The target is a glyoxalase/bleomycin resistance protein/dioxygenase superfamily protein from Oxalobacteraceae.

Target sequence: MHAWLKPAIPKLASLNIERSVVFFEHLGFERVLVEPTVAMVSRGPVDIHFWLTSDASVPRATGCRVNVDDIEALYQEYLALDVVHPDDLLGDKAWGKREFSILDIDGNVLTFAAAIPAAA

Starting minibinder sequence: PLRPVSEMSPSEILAELNEALDAGRDAEFEAILALIRDAANEKEERYRRSGEGDDEEAQNNLRYARWLRRLYRIFKERLEEERQ

Co-folded model of the target and the binder:
Amino acid sequence: MHAWLKPAIPKLASLNIERSVVFFEHLGFERVLVEPTVAMVSRGPVDIHFWLTSDASVPRATGCRVNVDDIEALYQEYLALDVVHPDDLLGDKAWGKREFSILDIDGNVLTFAAAIPAAA
Amino acid sequence: PLRPVSEMSPSEILAELNEALDAGRDAEFEAILALIRDAANEKEERYRRSGEGDDEEAQNNLRYARWLRRLYRIFKERLEEERQ
Repeated sequence: MHAWLKPAIPKLASLNIERSVVFFEHLGFERVLVEPTVAMVSRGPVDIHFWLTSDASVPRATGCRVNVDDIEALYQEYLALDVVHPDDLLGDKAWGKREFSILDIDGNVLTFAAAIPAAA
Repeated sequence: PLRPVSEMSPSEILAELNEALDAGRDAEFEAILALIRDAANEKEERYRRSGEGDDEEAQNNLRYARWLRRLYRIFKERLEEERQ
């Protein structure tokens, strides 16, 4: 038996735990655990943890990357919610991935990425 | 003194909003909201004047305006809740 790693769980800074949870519920995440200083939300196999900070500069410096199976569908879903980062709309990047980003309510950047489909 | 929103990145806009709200500087917070509304109106006006097309520049103006309006709604609601 070899140990299998599971996907990482990003830890993002939050200025208000309940507001972060509510924001992510709007994005299709479900609350898993909510306490005064920490929370966990999930969507499919993706878990995200939040930890409380009073320092507004911290969420602006943190973020994560999330792999997505159907990035075009997710993009259209999040465009309809007006949450897509206006400076990082869906596009193919020099490092060979198709990506877009959102900003959460506290300034964390979440980047959603997928493989670029093979040219036909 | 407030920078024009047109000179700020999205992350800077969020930072200014969160900082003003957390510090209880309501007049500054309301001023930032007004600048966001005006920037959204300007982006939307550019979209209309360009013919509301599907070209990249027109769509970028439209999406940026919508992002700014969503931001305005969220933070306006938060201020009203805190005053309750």

All structures and shifts in binding described here come from prediction, not from measurement.

## Variant 1: F75I

Here F75I, in binder helix 3, sharply lowers predicted binding relative to the starting design. Phe75 rests against target Ile105, whereas with isoleucine the binder cannot be placed reliably on the target. Both side chains are hydrophobic, so the ring's reach or flat shape may be what matters. The starting design remains the running best.

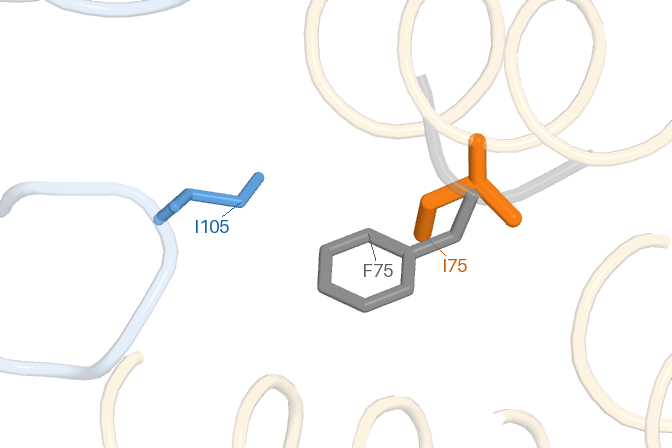
F75I beside target Ile105, with the old side chain in gray, the new one in orange and the target in blue. Throughout, dashed lines are the polar contacts of just the one model drawn; a bond that most other predictions lack is treated as absent in the text.

## Variant 2: W67I

Of the running best and the W67I variant, the better predicted binder is the running best, by a wide margin. Trp67, in helix 3, covers target Val83 and Pro86, and the variant has no dependable binding position. Isoleucine is probably too small to replace the indole across this nonpolar patch. Trp67 stays.

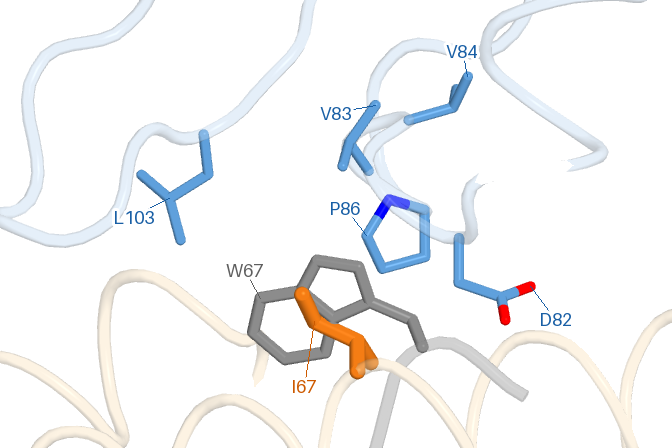
W67I with target Asp82, Val83, Val84, Pro86 and Leu103.

## Variant 3: F75Y

According to the model, F75Y likely diminishes binding greatly. The contact between Phe75 and target Ile105 again gives way to an uncertain placement of the binder. Tyrosine keeps the ring, so aromatic character alone is insufficient; its hydroxyl may be too polar or bulky here. Phe75 is retained.

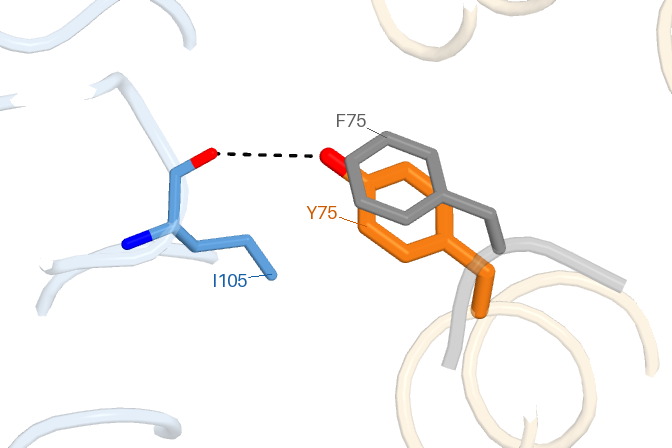
F75Y next to target Ile105.

## Variant 4: P10A and R78D

In summary, P10A with R78D is predicted to be neutral. In helix 1, Pro10 lies against target His85, Pro86 and Asp87, while Ala10 touches Pro86 and makes a backbone hydrogen bond to Asp87. In helix 3, Asp78 turns a close approach of like charges into a salt bridge with target Arg19, but binder Glu82 loses its own bridge to that residue. Binder Leu14 gains contact with target Ile105, Asp106 and Gly107. Gains and losses may cancel, and neither change is kept.

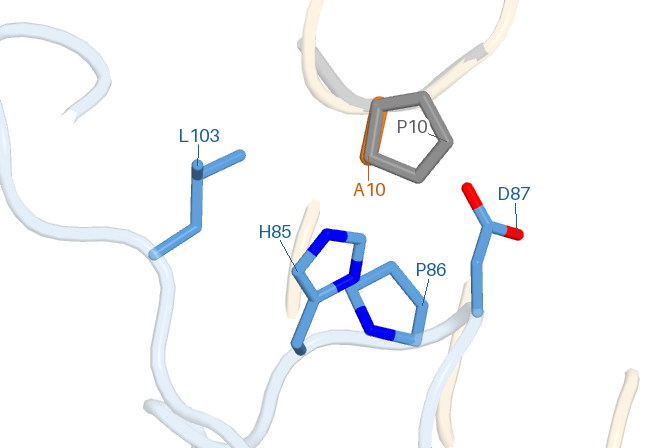
P10A with target His85, Pro86, Asp87 and Leu103.

## Variant 5: N60R

Here N60R raises predicted binding. Binder Asn60, in helix 3, only grazes target Leu89, whereas the longer, positively charged arginine forms a salt bridge with target Asp87. Binder Trp67 also gains contact with target Leu103. The benefit plausibly comes from reaching a target loop that asparagine hardly engages. This variant becomes the running best.

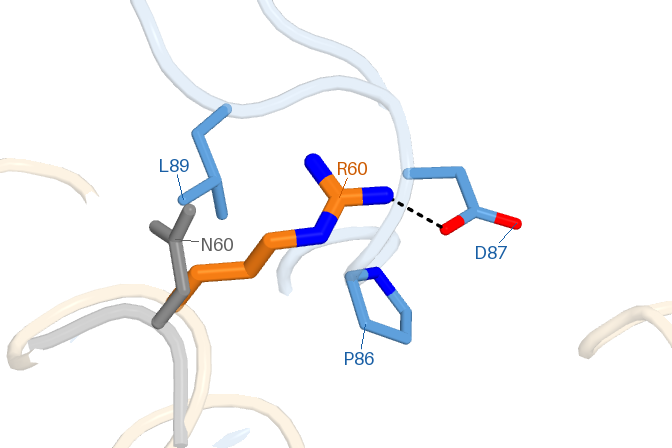
N60R with target Pro86, Asp87 and Leu89.

## Variant 6: R60Q and R63K

Between the running best and the variant with R60Q and R63K, neither is predicted to bind appreciably better. Gln60 trades the bridge to target Asp87 for a hydrogen bond to the backbone of target Pro86. A helical turn away, Lys63 lies against target Leu79 and Leu89, as Arg63 does. A long polar side chain may therefore suffice at position 60, although the changes are not tested apart. Neither is carried forward.

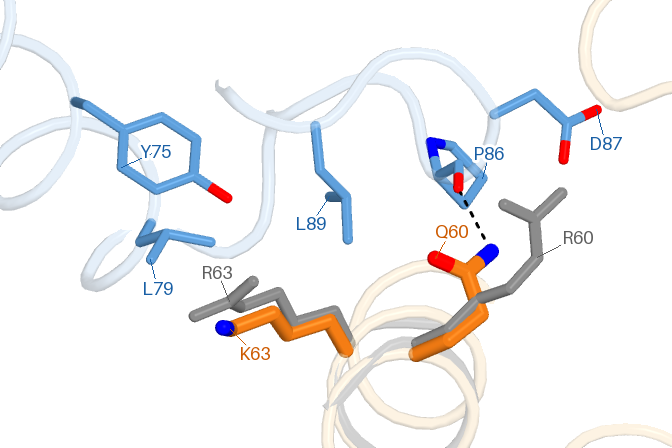
R60Q and R63K with target Tyr75, Leu79, Pro86, Asp87 and Leu89.

## Variant 7: R60F and R66H

The model indicates that R60F with R66H likely diminishes binding. Phe60 cannot form the salt bridge and only brushes target Pro86 and Asp87. His66, also in helix 3, stays against target Asp82 but largely lacks arginine's positive charge. Either change could weaken attraction to these acidic residues, and the pair is discarded.

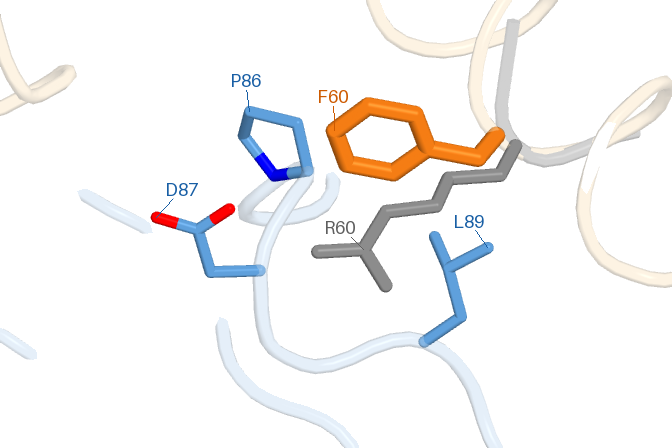
R60F near target Pro86, Asp87 and Leu89.

## Variant 8: R70N

The predicted result for R70N is an improvement. Arg70, in helix 3, hydrogen-bonds to the backbone of target Leu81 and leans on target Asp82 and Val83. Asn70 bonds to the backbone of Asp82 instead and stays in contact with that residue. A short amide may fit this loop with less loss of flexibility than arginine. R70N joins N60R in the running best.

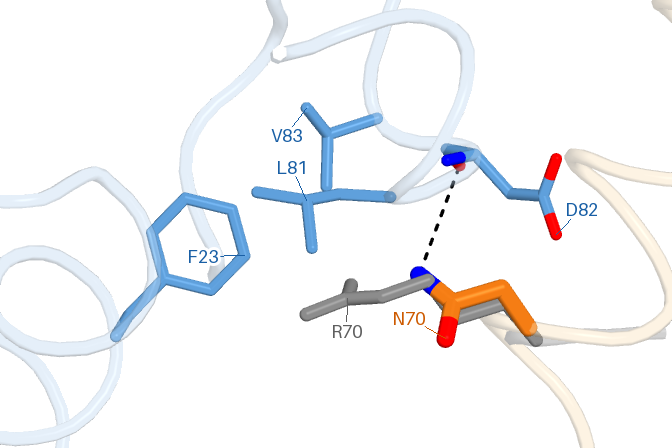
R70N with target Phe23, Leu81, Asp82 and Val83.

## Variant 9: P1S

Here P1S keeps predicted binding steady. The position lies in a loop at the binder's amino terminus, where neither proline nor serine makes lasting contact with the target, which probably explains the indifference. The change is not adopted.

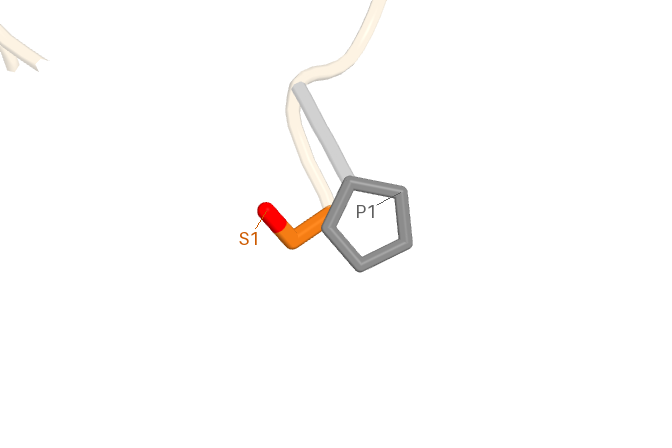
P1S, with no target residue near enough to be drawn.

## Variant 10: S11L

Of the running best and the S11L variant, the running best is expected to bind better. Ser11, in helix 1, makes only glancing contact with target His85 and Leu103. Leu11 settles against target Arg60 and Gly107, and binder Arg66 gains a salt bridge with target Asp82. These added contacts do not explain the decline, though a bulky nonpolar group may be poorly suited to the site. Ser11 stays.

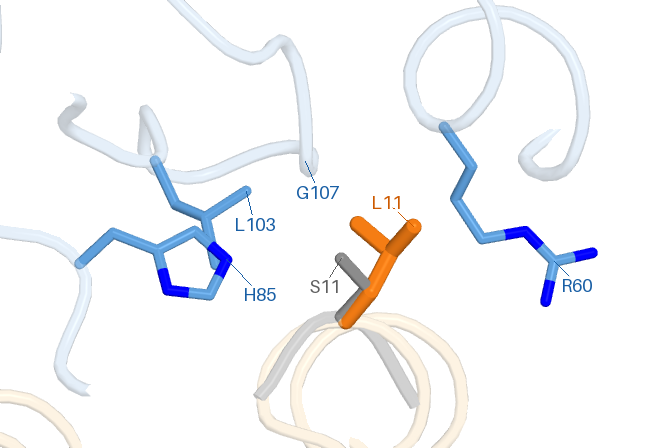
S11L with target Arg60, His85, Leu103 and Gly107.

## Variant 11: R66F

Going by the model, R66F likely weakens binding. Phe66 touches target Asp82, as Arg66 does, but offers its carboxylate no complementary charge, a plausible reason for the loss. The bridge from binder Arg60 to target Asp87, which comes and goes among these structures, reappears without rescuing the variant. Arg66 is retained.

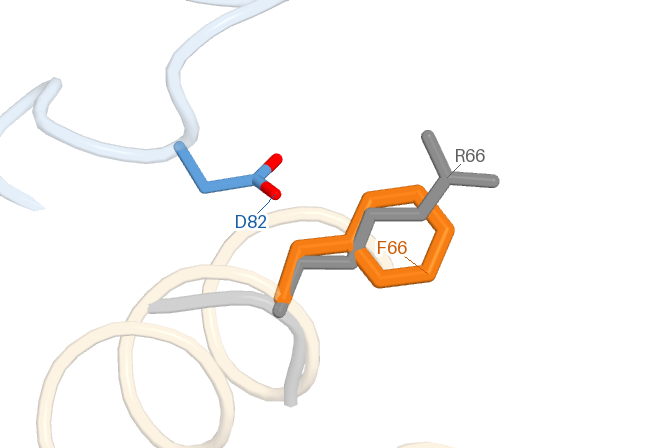
R66F beside target Asp82.

## Variant 12: A23G and Y64F

Taken together, A23G and Y64F are computed to be neutral. Position 23, in helix 1, has no persistent target contact with either side chain. In helix 3, Phe64 sits on target Pro86 just as Tyr64 does, suggesting that the ring matters more than the hydroxyl. Binder Arg60 regains its bridge to target Asp87, while binder Asn70 loses its hydrogen bond to the target Asp82 backbone. The running best is unchanged.

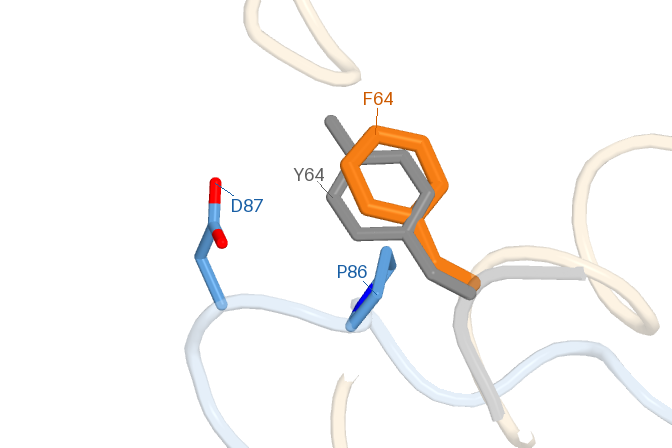
Y64F with target Pro86 and Asp87.

## Variant 13: R78E

Here R78E leaves predicted binding about level. Arg78 lies against target Arg19 despite their shared positive charge, and Glu78 removes that repulsion but scarcely reaches Arg19. Binder Asn18 gains a hydrogen bond to target Arg19, while binder Asn70 loses its bond to the target Asp82 backbone. The relief from repulsion may be offset by lost contact. The change is set aside.

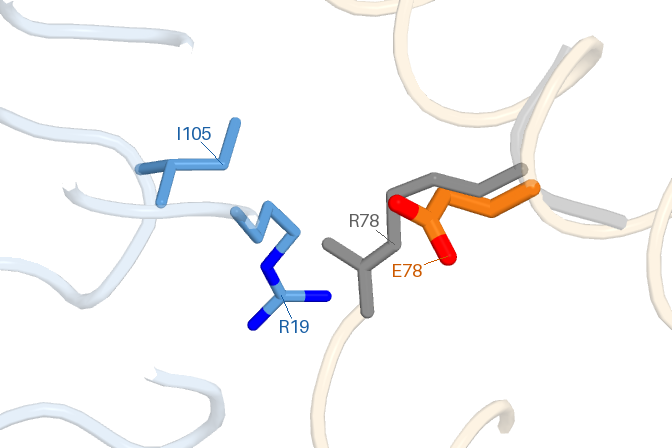
R78E with target Arg19 and Ile105.

## Variant 14: F75R and R78V

Between the running best and the variant with F75R and R78V, the stronger predicted binder is the running best. Val78 keeps contact with target Arg19 without a like charge, but Arg75, while still touching target Ile105, brings a new positive charge close to Arg19. Binder Tyr64 gains packing and a hydrogen bond with target Asp87, which binder Pro10 no longer contacts. The earlier losses at position 75 make F75R the likelier cause, though it is not isolated. Both changes are dropped.

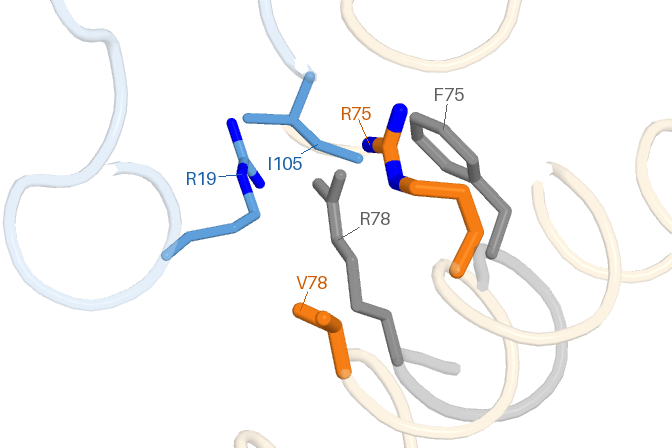
F75R and R78V with target Arg19 and Ile105.

## Variant 15: R63Y

The model suggests that R63Y likely enhances binding. Arg63 lies across target Leu79 and Leu89, whereas Tyr63 rests on Leu79, and nearby binder Arg66 gains a salt bridge with target Asp82. An aromatic ring may suit this leucine surface better than charged arginine or lysine, and may also help position Arg66. R63Y is carried forward with N60R and R70N.

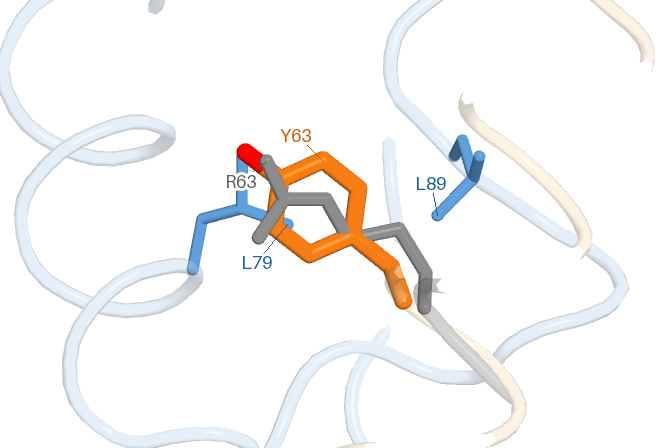
R63Y with target Leu79 and Leu89.

## Variant 16: R66F in the Tyr63 background

The predicted outcome for R66F on the updated running best is a large setback. Arg66 now both touches target Asp82 and forms a salt bridge with it, and with phenylalanine no trustworthy bound arrangement emerges. The penalty is steeper than in variant 11, possibly because the change now removes an established charge pair. Arg66 again stays.

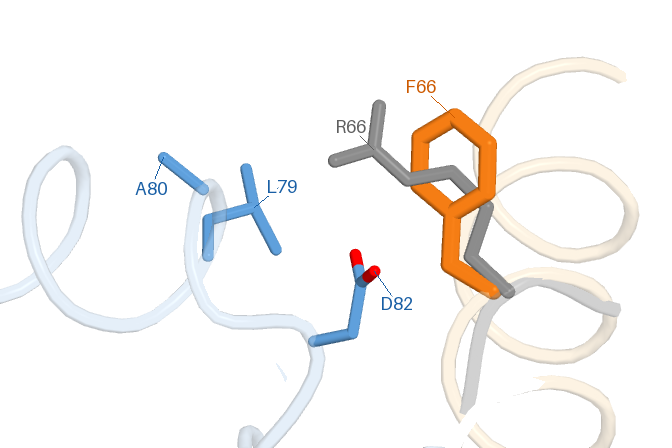
R66F, with the variant laid onto the earlier design's pose, near target Leu79, Ala80 and Asp82.

## Variant 17: A15L and R78L

Here A15L with R78L raises predicted binding. In helix 1, Ala15 touches only target Arg60, while the larger leucine also reaches target Ala56 and Ser57. Leu78 preserves contact with target Arg19 without the repelling charge. Binder Ser11 gains a hydrogen bond to target Arg60, and binder Leu14 shifts from target Ile105 to Leu103. Broader packing and reduced repulsion may both contribute, but their shares cannot be separated. Both changes are kept.

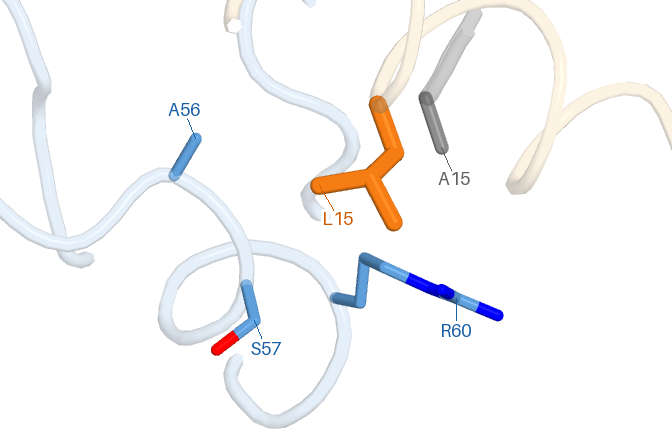
A15L with target Ala56, Ser57 and Arg60.

## The final design

Variant 17 is the best design overall. It carries A15L, N60R, R63Y, R70N and R78L, is predicted to bind far better than the starting design, and has a confidently modelled interface.

Final sequence: PLRPVSEMSPSEILLELNEALDAGRDAEFEAILALIRDAANEKEERYRRSGEGDDEEAQRNLYYARWLRNLYRIFKELLEEERQ

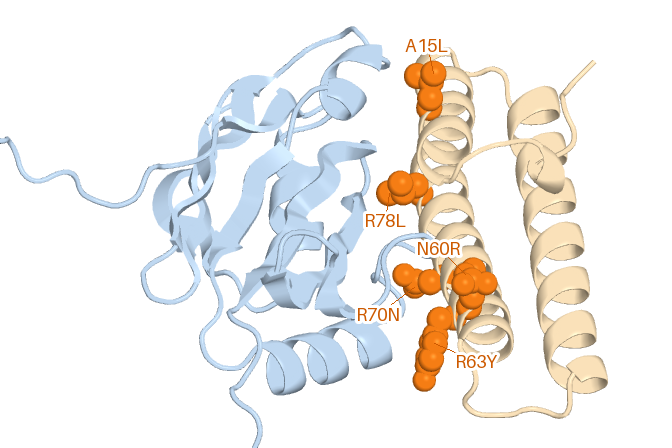
The whole final complex, with the target in pale blue, the binder in pale orange and the side chains that differ from the start as orange spheres.

## What the predictions favor

The predictions favor a row of large hydrophobic side chains on binder helix 3. Trp67 covers target Val83, Pro86 and Leu103, while Ile74 and Phe75 meet target Ile105. Tyr63 lies on target Leu79 and Leu89, and an aromatic ring at position 64 rests on target Pro86.

Around this row, they favor polar partners for target Asp82: Arg66 for a salt bridge, and the short Asn70 for a hydrogen bond to its backbone. Arg66 also bonds to the backbone of target Leu79. Binder position 60 does better with arginine than asparagine, and glutamine may serve, though the bridge to target Asp87 is not a steady feature of the final complex. Facing target Arg19, uncharged Leu78 is part of a favorable pair of changes, whereas charge reversal alone brings no predicted gain.

On helix 1, the favored design sets Pro10 against target His85 through Asp87 and Leu14 against target Leu103. Binder Leu15 spans target Ala56, Ser57 and Arg60. Small, polar Ser11 hydrogen-bonds to target Arg60, and Asn18 touches target Leu15 and bonds to the backbone of target Ile105.

The predictions argue against shrinking binder Trp67, replacing Phe75 even with tyrosine, exchanging Arg66 for an aromatic residue, or putting a bulky hydrophobic side chain at position 11.